Target, a curculin-like lectin family protein from Pentapetalae: MTDCNDTGKSSWPELVGINSQVAAHIIAKENPKVSVQIVKEGIMVTMDFRCDRVRVWVDKYGIVKMMPQIG

Starting nanobody (VHH), 125 residues: DVQLVESGGGLVQPGGSLRLSCAASGRTFSIYVFGWFRQAPGKEREFVVAINPNGRTEDAVSLEGRFTISRDNAKNTVYLQINSLRPEDTAVYYCASDRIDYDDLGEGLREADYWGQGTLVTVSS

Co-folded model of the target and the binder:
């Protein structure tokens, strides 16, 4: 966790309420070192932590529900 | 950014097997999602199979498991193994890639940022 060496921007509070595709592309553009995982409500994910991933939690309409962040 | 070059296409007999390769250029290969699509003459491009950065795979149910994707991060290469080839598998096969790891990879990769030029597979009798 504490070894995420200089990964750049790590959180996107401004993207809550935004369309998931738009948000994902903004995240990918602003941090070239991460992949973006779109997670629909009700879908199970791994409980691990990664320095090269940003999860974007979305509702059934594809709207970002939670602040995206590295993890 | 990533550039994708497919290879391994050709003429094969029904019932045979073929392995296609997708060579990806770029130093961040390990964080990309990769997928294979195909397009037969006169038809829409069709999802075949995909793999995310963690190794999770997703295949088109209609293809009944005959198509297997794998990735070799050391060689920056993605493979498509096609088994039990049928004439209806004749198509141009495309490699696609994105940094967005959709829950439904087949649907998400239809809008992928990066596509190869394709490699033709012809299955004859």
């Amino acid at each position: 966790m504490t070894d995420c060496n200089d990964t750049g921007k790590s959180s996107w509070p401004e993207l809550v309420g935004i369309n998931s595709q738009v948000a994902a592309h903004i995240i990918a553009k602003e941090n070239p070192k991460v992949s973006v995982q779109i997670v629909k409500e009700g879908i199970m994910v791994t409980m691990d932590f990664r320095c090269d991933r940003v999860r974007v939690w979305v509702d059934k309409y594809g709207i970002v529900k939670m602040m995206p962040q590295i993890g | 950014d990533v550039q994708l070059v497919e290879s391994g296409g050709g003429l094969v007999q029904p019932g045979g097997s073929l392995r296609l390769s997708c060579a990806a250029s770029g130093r961040t290969f390990s964080i990309y999602v990769f997928g294979w699509f195909r397009q037969a003459p006169g038809k829409e491009r069709e999802f075949v199979v995909a793999i995310n950065p963690n190794g999770r795979t997703e295949d088109a149910v209609s293809l009944e498991g005959r198509f297997t994707i794998s990735r070799d991060n050391a060689k920056n290469t993605v493979y498509l193994q096609i088994n039990s080839l049928r004439p209806e598998d004749t198509a141009v096969y495309y490699c696609a890639s994105d940094r967005i790891d959709y829950d439904d990879l087949g649907e998400g990769l239809r809008e992928a940022d990066y596509w190869g030029q394709g490699t033709l597979v012809t299955v004859s009798s």

Residues are numbered sequentially along each chain, not by an antibody scheme. The site spans a target helix (Q21 to K29), a loop (N31 to V34) and a strand (S35 to K40), with I43, R50 and D52 nearby. The nanobody engages it mainly through CDR3 residues R99 to Y102, joined by I31 in CDR1 and N54 in CDR2. All structures and binding effects are computed by a model rather than measured. Each trial applies its swaps to the reference, the best design so far.

## Trial 1

I31V+N54Q+R99F+Y102F is predicted to impair binding. In the reference, binder R99 hydrogen-bonds to the backbone of target A28, N31 and V34, which a phenyl ring cannot do. The other swaps alter side chains touching target K33, V34 and D52 (I31), R50 (N54) and I38 (Y102). The variant has no reliable pose, and no single swap can be blamed.

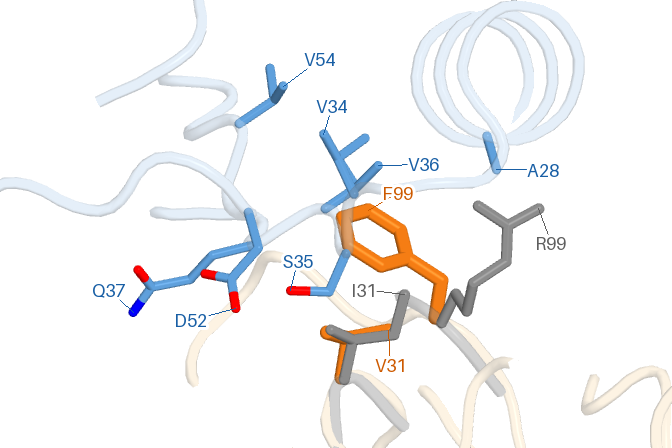
R99F and I31V, with the variant laid onto the earlier pose, near target A28, V34 and D52 (old side chains gray, new ones orange, target residues blue). The close-ups each come from a single predicted structure, whose polar contacts are dashed; the discussion ignores those that don't recur across predictions.

## Trial 2

Y102S is predicted to improve binding and becomes the reference. The tyrosine packs against target I38, whereas serine only grazes it, and binder R99 gains contact with target S35. The ring appears dispensable, and removing it may let CDR3 settle better along the strand.

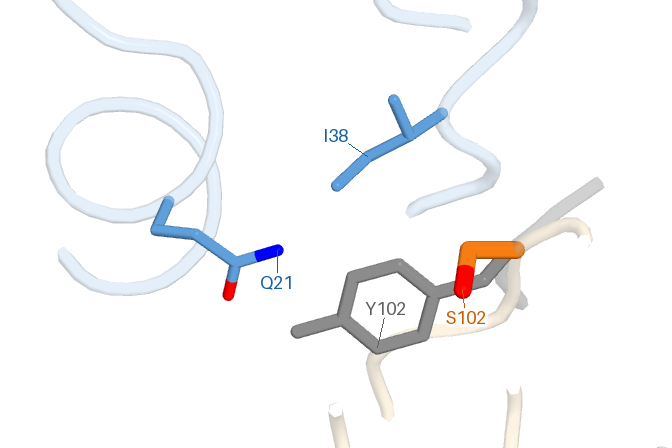
Y102S with target Q21 and I38.

## Trial 3

R99H is predicted to weaken binding sharply. Arginine lies against target A28, P32 and S35 and reaches the backbone where the helix gives way to the loop, a place that typically exposes carbonyl oxygens. Histidine, shorter and mostly neutral, probably cannot supply the same hydrogen bonds, and no dependable pose emerges.

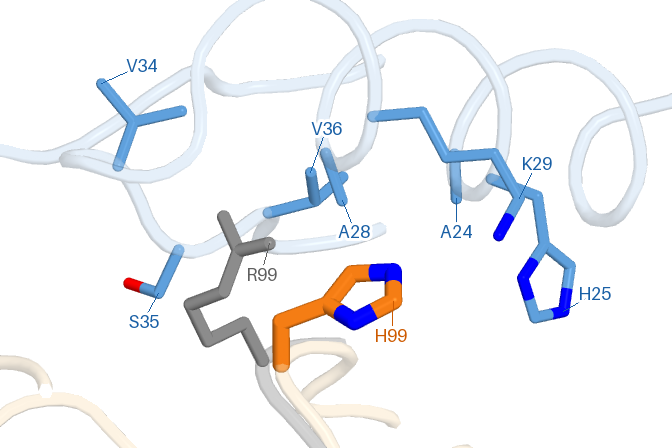
R99H with target H25, A28, V34 and S35.

## Trial 4

I31R+R56K+G106P+D113L underperforms in silico. Of these binder positions, only I31 steadily touches the target, at K33, V34 and D52. Arginine there would meet both positive and negative charges, and proline could restrict CDR3, but the pose is too uncertain to test either idea.

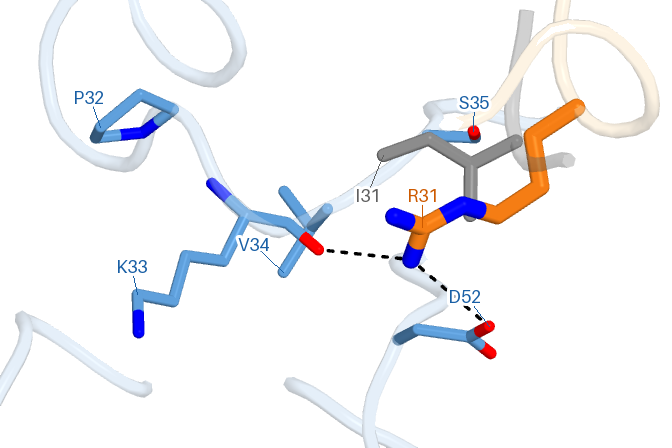
I31R with target K33, V34 and D52.

## Trial 5

I31M+R99L+I100L+D101G is predicted to impair binding severely. Besides altering I31, it removes R99's polar tip, reshapes I100 where it packs against target A24, H25 and I38, and puts a flexible glycine where D101 pairs its backbone with target V36 and I38. The model cannot place the variant with confidence, plausibly because so much of the central contact changes.

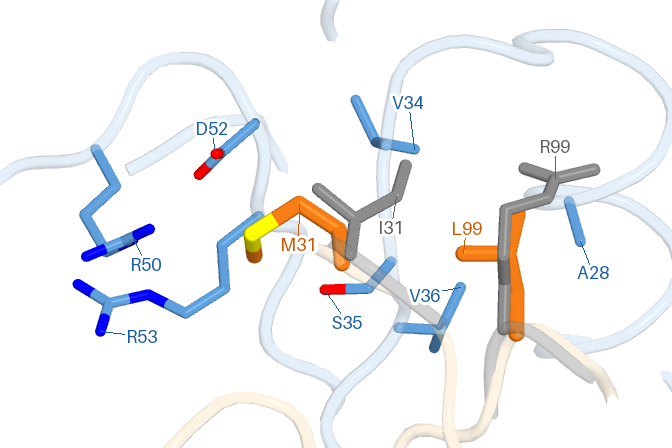
R99L and I31M, with the variant laid onto the earlier pose, near target A28, V34 and D52.

## Trial 6

I31R+D98E+R99S+D103N underperforms by a wide margin in silico. Serine lacks R99's reach, and asparagine lacks the charge with which binder D103 forms a salt bridge to target K40. D98 only brushes target H25. Either loss could matter, but the variant has no settled pose to examine.

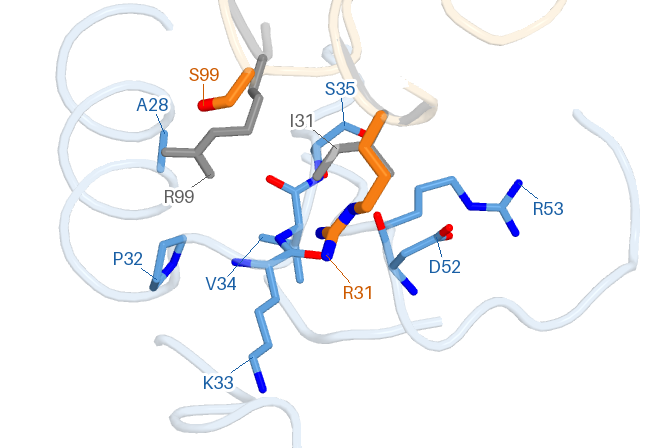
R99S and I31R, with the variant laid onto the earlier pose, near target A28, K33 and D52.

## Trial 7

I31T+P53R is predicted to strengthen binding, and both swaps carry forward. Threonine gives up I31's packing and only skims target S35 and D52. In CDR2, where P53 has no steady contact, arginine packs against and hydrogen-bonds to S35 and engages D52 through a salt bridge and a backbone hydrogen bond. Binder R99 adds a hydrogen bond to the target P32 backbone. These gains seem to outweigh the nearby like charge of target R50, though neither swap is tested alone.

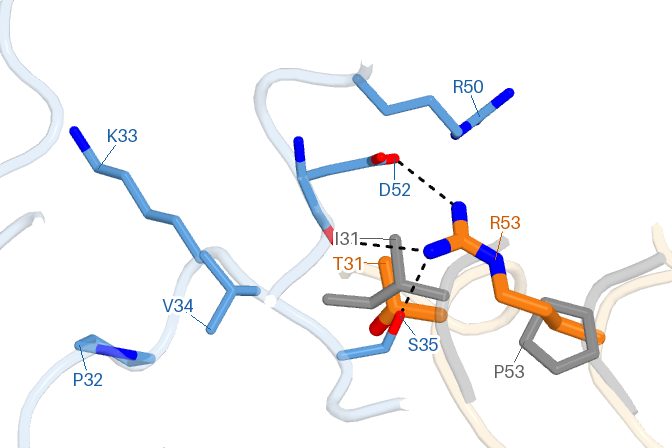
I31T and P53R with target S35, R50 and D52.

## Trial 8

With D103Y, binding is predicted to weaken. Tyrosine packs against target I38 and K40 but cannot keep the aspartate's salt bridge to K40, and binder R53 loses its hydrogen bond to the D52 backbone. Charge pairing appears more valuable here than added nonpolar surface.

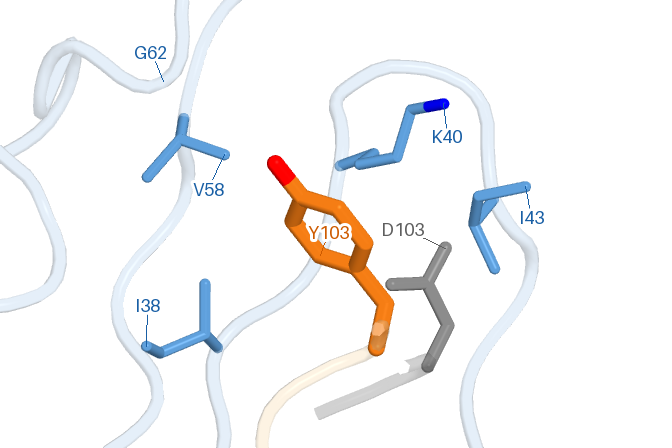
D103Y with target I38, K40 and I43.

## Trial 9

R27Y is predicted to impair binding greatly. Neither side chain at this CDR1 position steadily touches the target, so the contacts do not explain the result. An indirect effect on loop shape is possible.

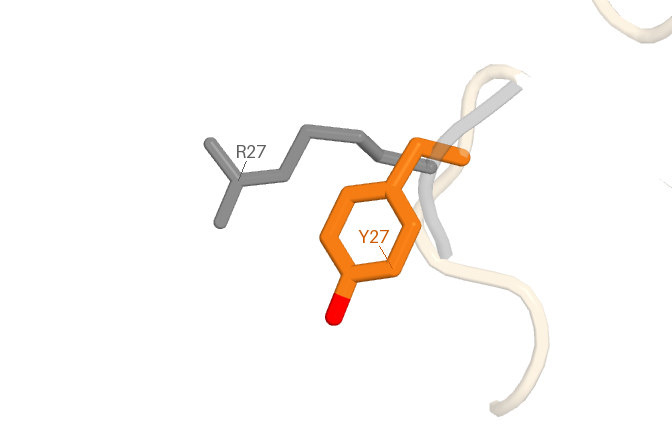
R27Y, with no target residue close enough to be drawn.

## Trial 10

In silico, D101I+G108L strongly underperforms the reference. Binder D101 bonds to target V36 and I38 through its backbone, which isoleucine could do in principle, and G108 has no steady contact. Bulkier hydrophobic side chains may disturb the fold of CDR3, but no trustworthy pose is available.

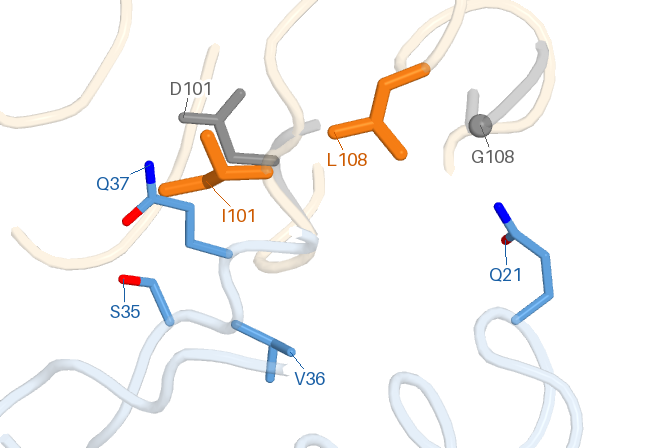
D101I and G108L with target Q21, V36 and Q37.

## Trial 11

S102N+D113G is predicted to weaken binding. Asparagine gains a hydrogen bond to target Q21, while glycine drops D113's light touch on H25. Elsewhere, binder R99 loses its contacts with target P32's backbone and S35, and D103 stops packing against K40. The new bond apparently does not offset these losses.

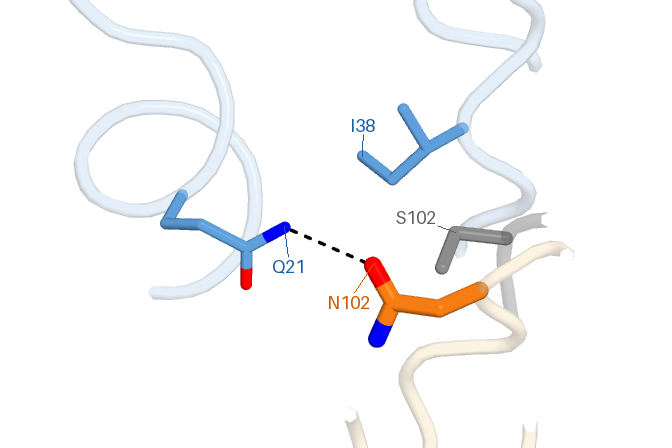
S102N with target Q21 and I38.

## Trial 12

For R27Y+S102M, the prediction is much weaker binding. Methionine offers a longer nonpolar side chain where S102 just reaches target I38, but the pose is unresolved. R27Y alone is already very unfavorable, so this trial says little about methionine.

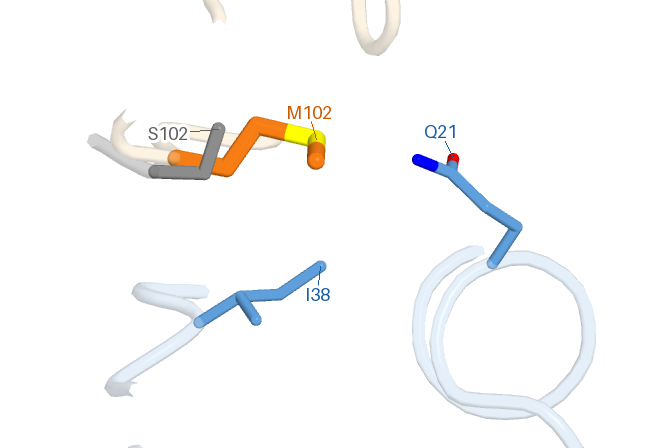
S102M with target Q21 and I38.

## Trial 13

D98G+D103Q is predicted to impair binding markedly. Glutamine cannot form D103's salt bridge to target K40, and glycine at 98, a position only lightly touching target H25, may loosen CDR3. No firm pose results, and the two effects cannot be separated.

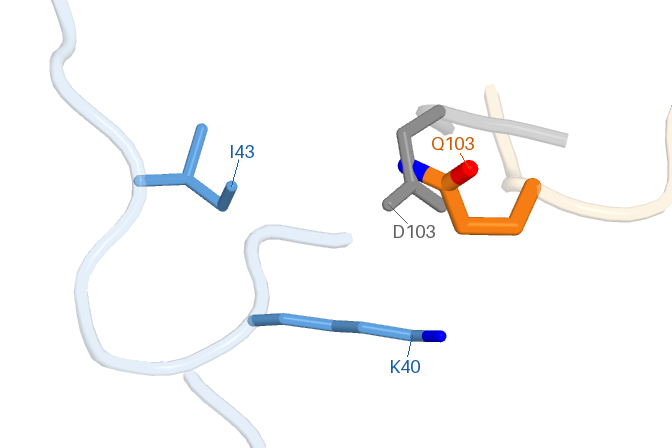
D103Q with target K40 and I43.

## Trial 14

R99P+D101T+D103E+D113E falls far below the reference in silico. The glutamates keep their charge near target K40 and H25. Proline, however, removes the arginine's hydrogen-bonding tip and constrains the segment where binder 99 and 101 pair with the target strand. That is a plausible cause, though unisolated, and the model finds no convincing pose.

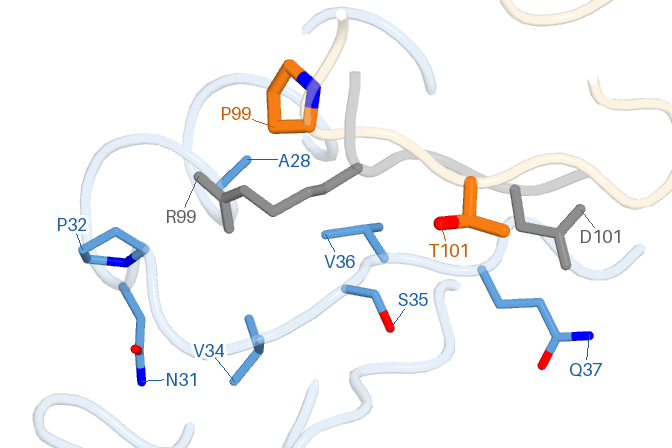
R99P and D101T with target A28, V34 and V36.

## Trial 15

T31K+R53Y+S102M+G108S greatly outperforms the reference in silico and replaces it. Binder K31 takes over the salt bridge to target D52, along with the proximity to positively charged R50. Y53 gives up the arginine's polar contacts but still packs against target S35.

In CDR3, M102 packs against target I38 and K40, whose long aliphatic stem suits a flexible nonpolar partner, and S108 hydrogen-bonds to Q21. Binder D103 now also touches target I43, while E111 packs against Q21 and makes a backbone hydrogen bond with H25. The broader footprint probably underlies the gain, but no single swap can be credited.

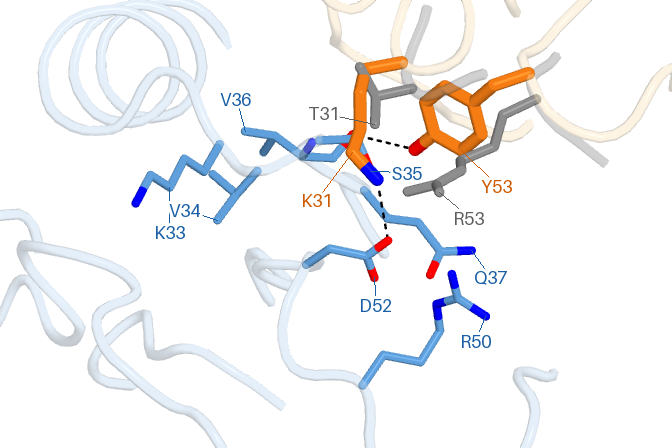
R53Y and T31K with target S35, R50 and D52.

## Trial 16

Y53F+R99K is predicted to weaken binding drastically, although both swaps are conservative. Phenylalanine keeps the ring that lies on target S35. Lysine keeps the charge but lacks the broad guanidinium group suited to bridging target A28, N31 and V34. The pose becomes uncertain, which suggests, without isolating the swap, that charge alone is insufficient at 99.

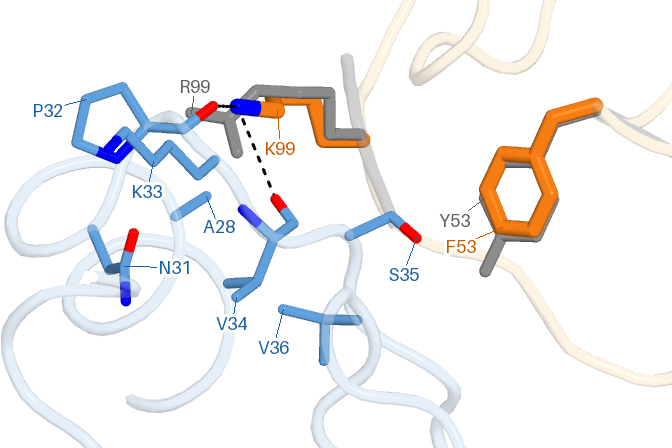
R99K and Y53F with target A28, N31, V34 and S35.

## Trial 17

R99N+S108L is predicted to impair binding substantially. Asparagine only grazes target H25 and A28, and all of position 99's hydrogen bonds disappear. Leucine loses the hydrogen bond to Q21, and binder E111 stops packing there. New contacts from binder D98 to target H25 and from I100 to V36 apparently cannot compensate.

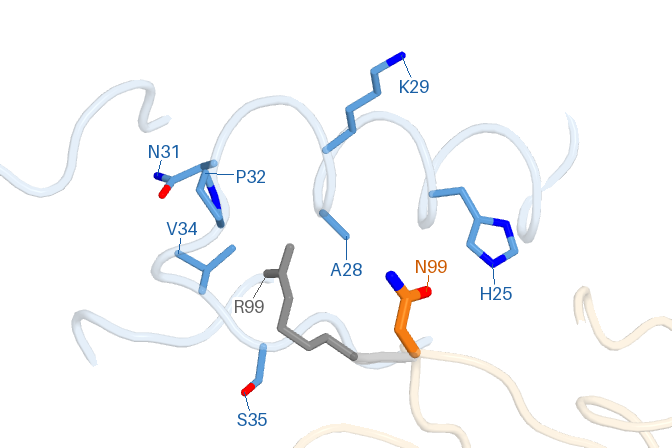
R99N with target H25, A28, N31 and V34.

## Trial 18

Y53M+I100Y heavily underperforms in silico. Methionine replaces the ring on target S35. Binder I100 sits between the target's helix (A24, H25) and strand (I38), a space that may be too tight for tyrosine. Without a credible pose, this remains conjecture.

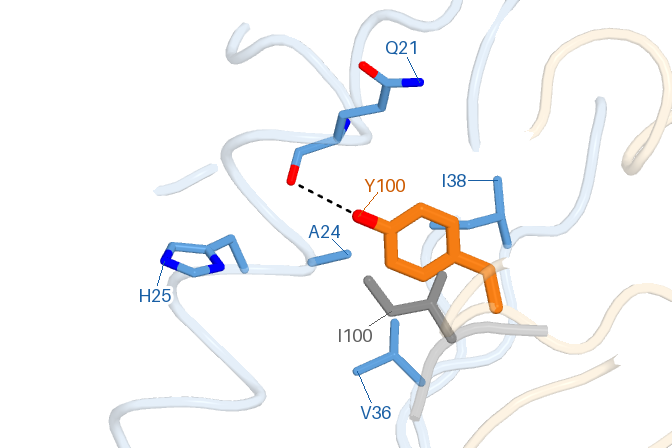
I100Y with target A24, H25 and I38.

## Trial 19

Y53R+E107Y+S108L+D113R is predicted to weaken binding severely. It changes the partners of target K40 (a salt bridge from E107), Q21 (a hydrogen bond from S108) and H25 (one from D113). It also returns arginine to 53, where binder K31 and target R50 could now both repel it. The variant cannot be placed reliably, so these contributions remain unresolved.

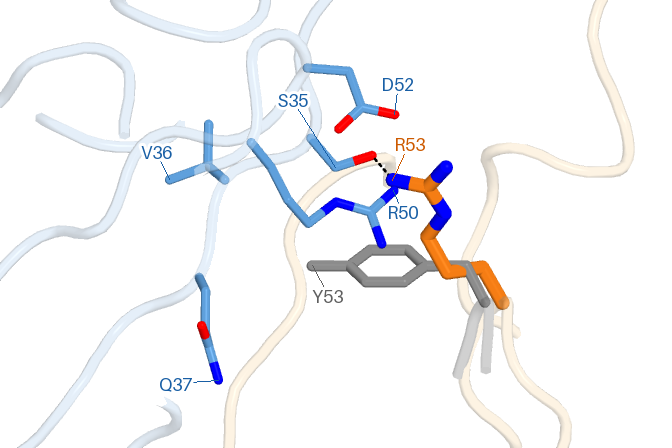
Y53R with target S35, R50 and D52.

## Final design and what the target wants

The best design is that of trial 15, which differs from the start by I31K+P53Y+Y102M+G108S. It is predicted to bind much more strongly, with a confidently modelled interface.

Final sequence: DVQLVESGGGLVQPGGSLRLSCAASGRTFSKYVFGWFRQAPGKEREFVVAINYNGRTEDAVSLEGRFTISRDNAKNTVYLQINSLRPEDTAVYYCASDRIDMDDLGESLREADYWGQGTLVTVSS

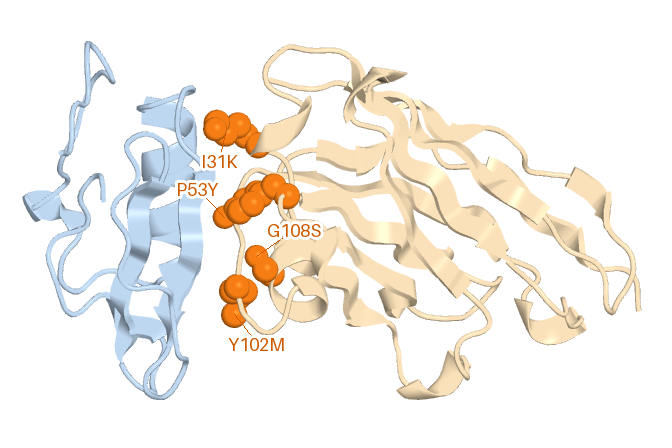
The final complex, with the target pale blue, the binder pale orange and side chains that differ from the start as orange spheres.

The predictions favor a CDR3 that runs along the target strand, pairing the backbone of binder 99 and 101 with target V36 and I38. Arginine at 99 ties this segment to the backbone of target A28, N31 and V34. Every variant replacing it fares worse, though only histidine is tested alone. I100 supplies compact hydrophobic packing between helix and strand, and both it and D101 are best kept, on evidence from combined swaps.

Around this core, the predictions favor acidic residues at binder 103 and 107 facing target K40, and a positive charge within reach of target D52, supplied by K31 with Y53 resting on S35. Position 102 accepts serine or, in the final combination, methionine against target I38 and K40. S108, E111 and D113 offer polar groups to Q21 and H25 on the target helix.

Changes to avoid, by these predictions, are replacing R99, neutralizing D103 and introducing R27Y, whose cost the contacts leave unexplained. Leucine at 108 is also suspect, although it is never tested alone.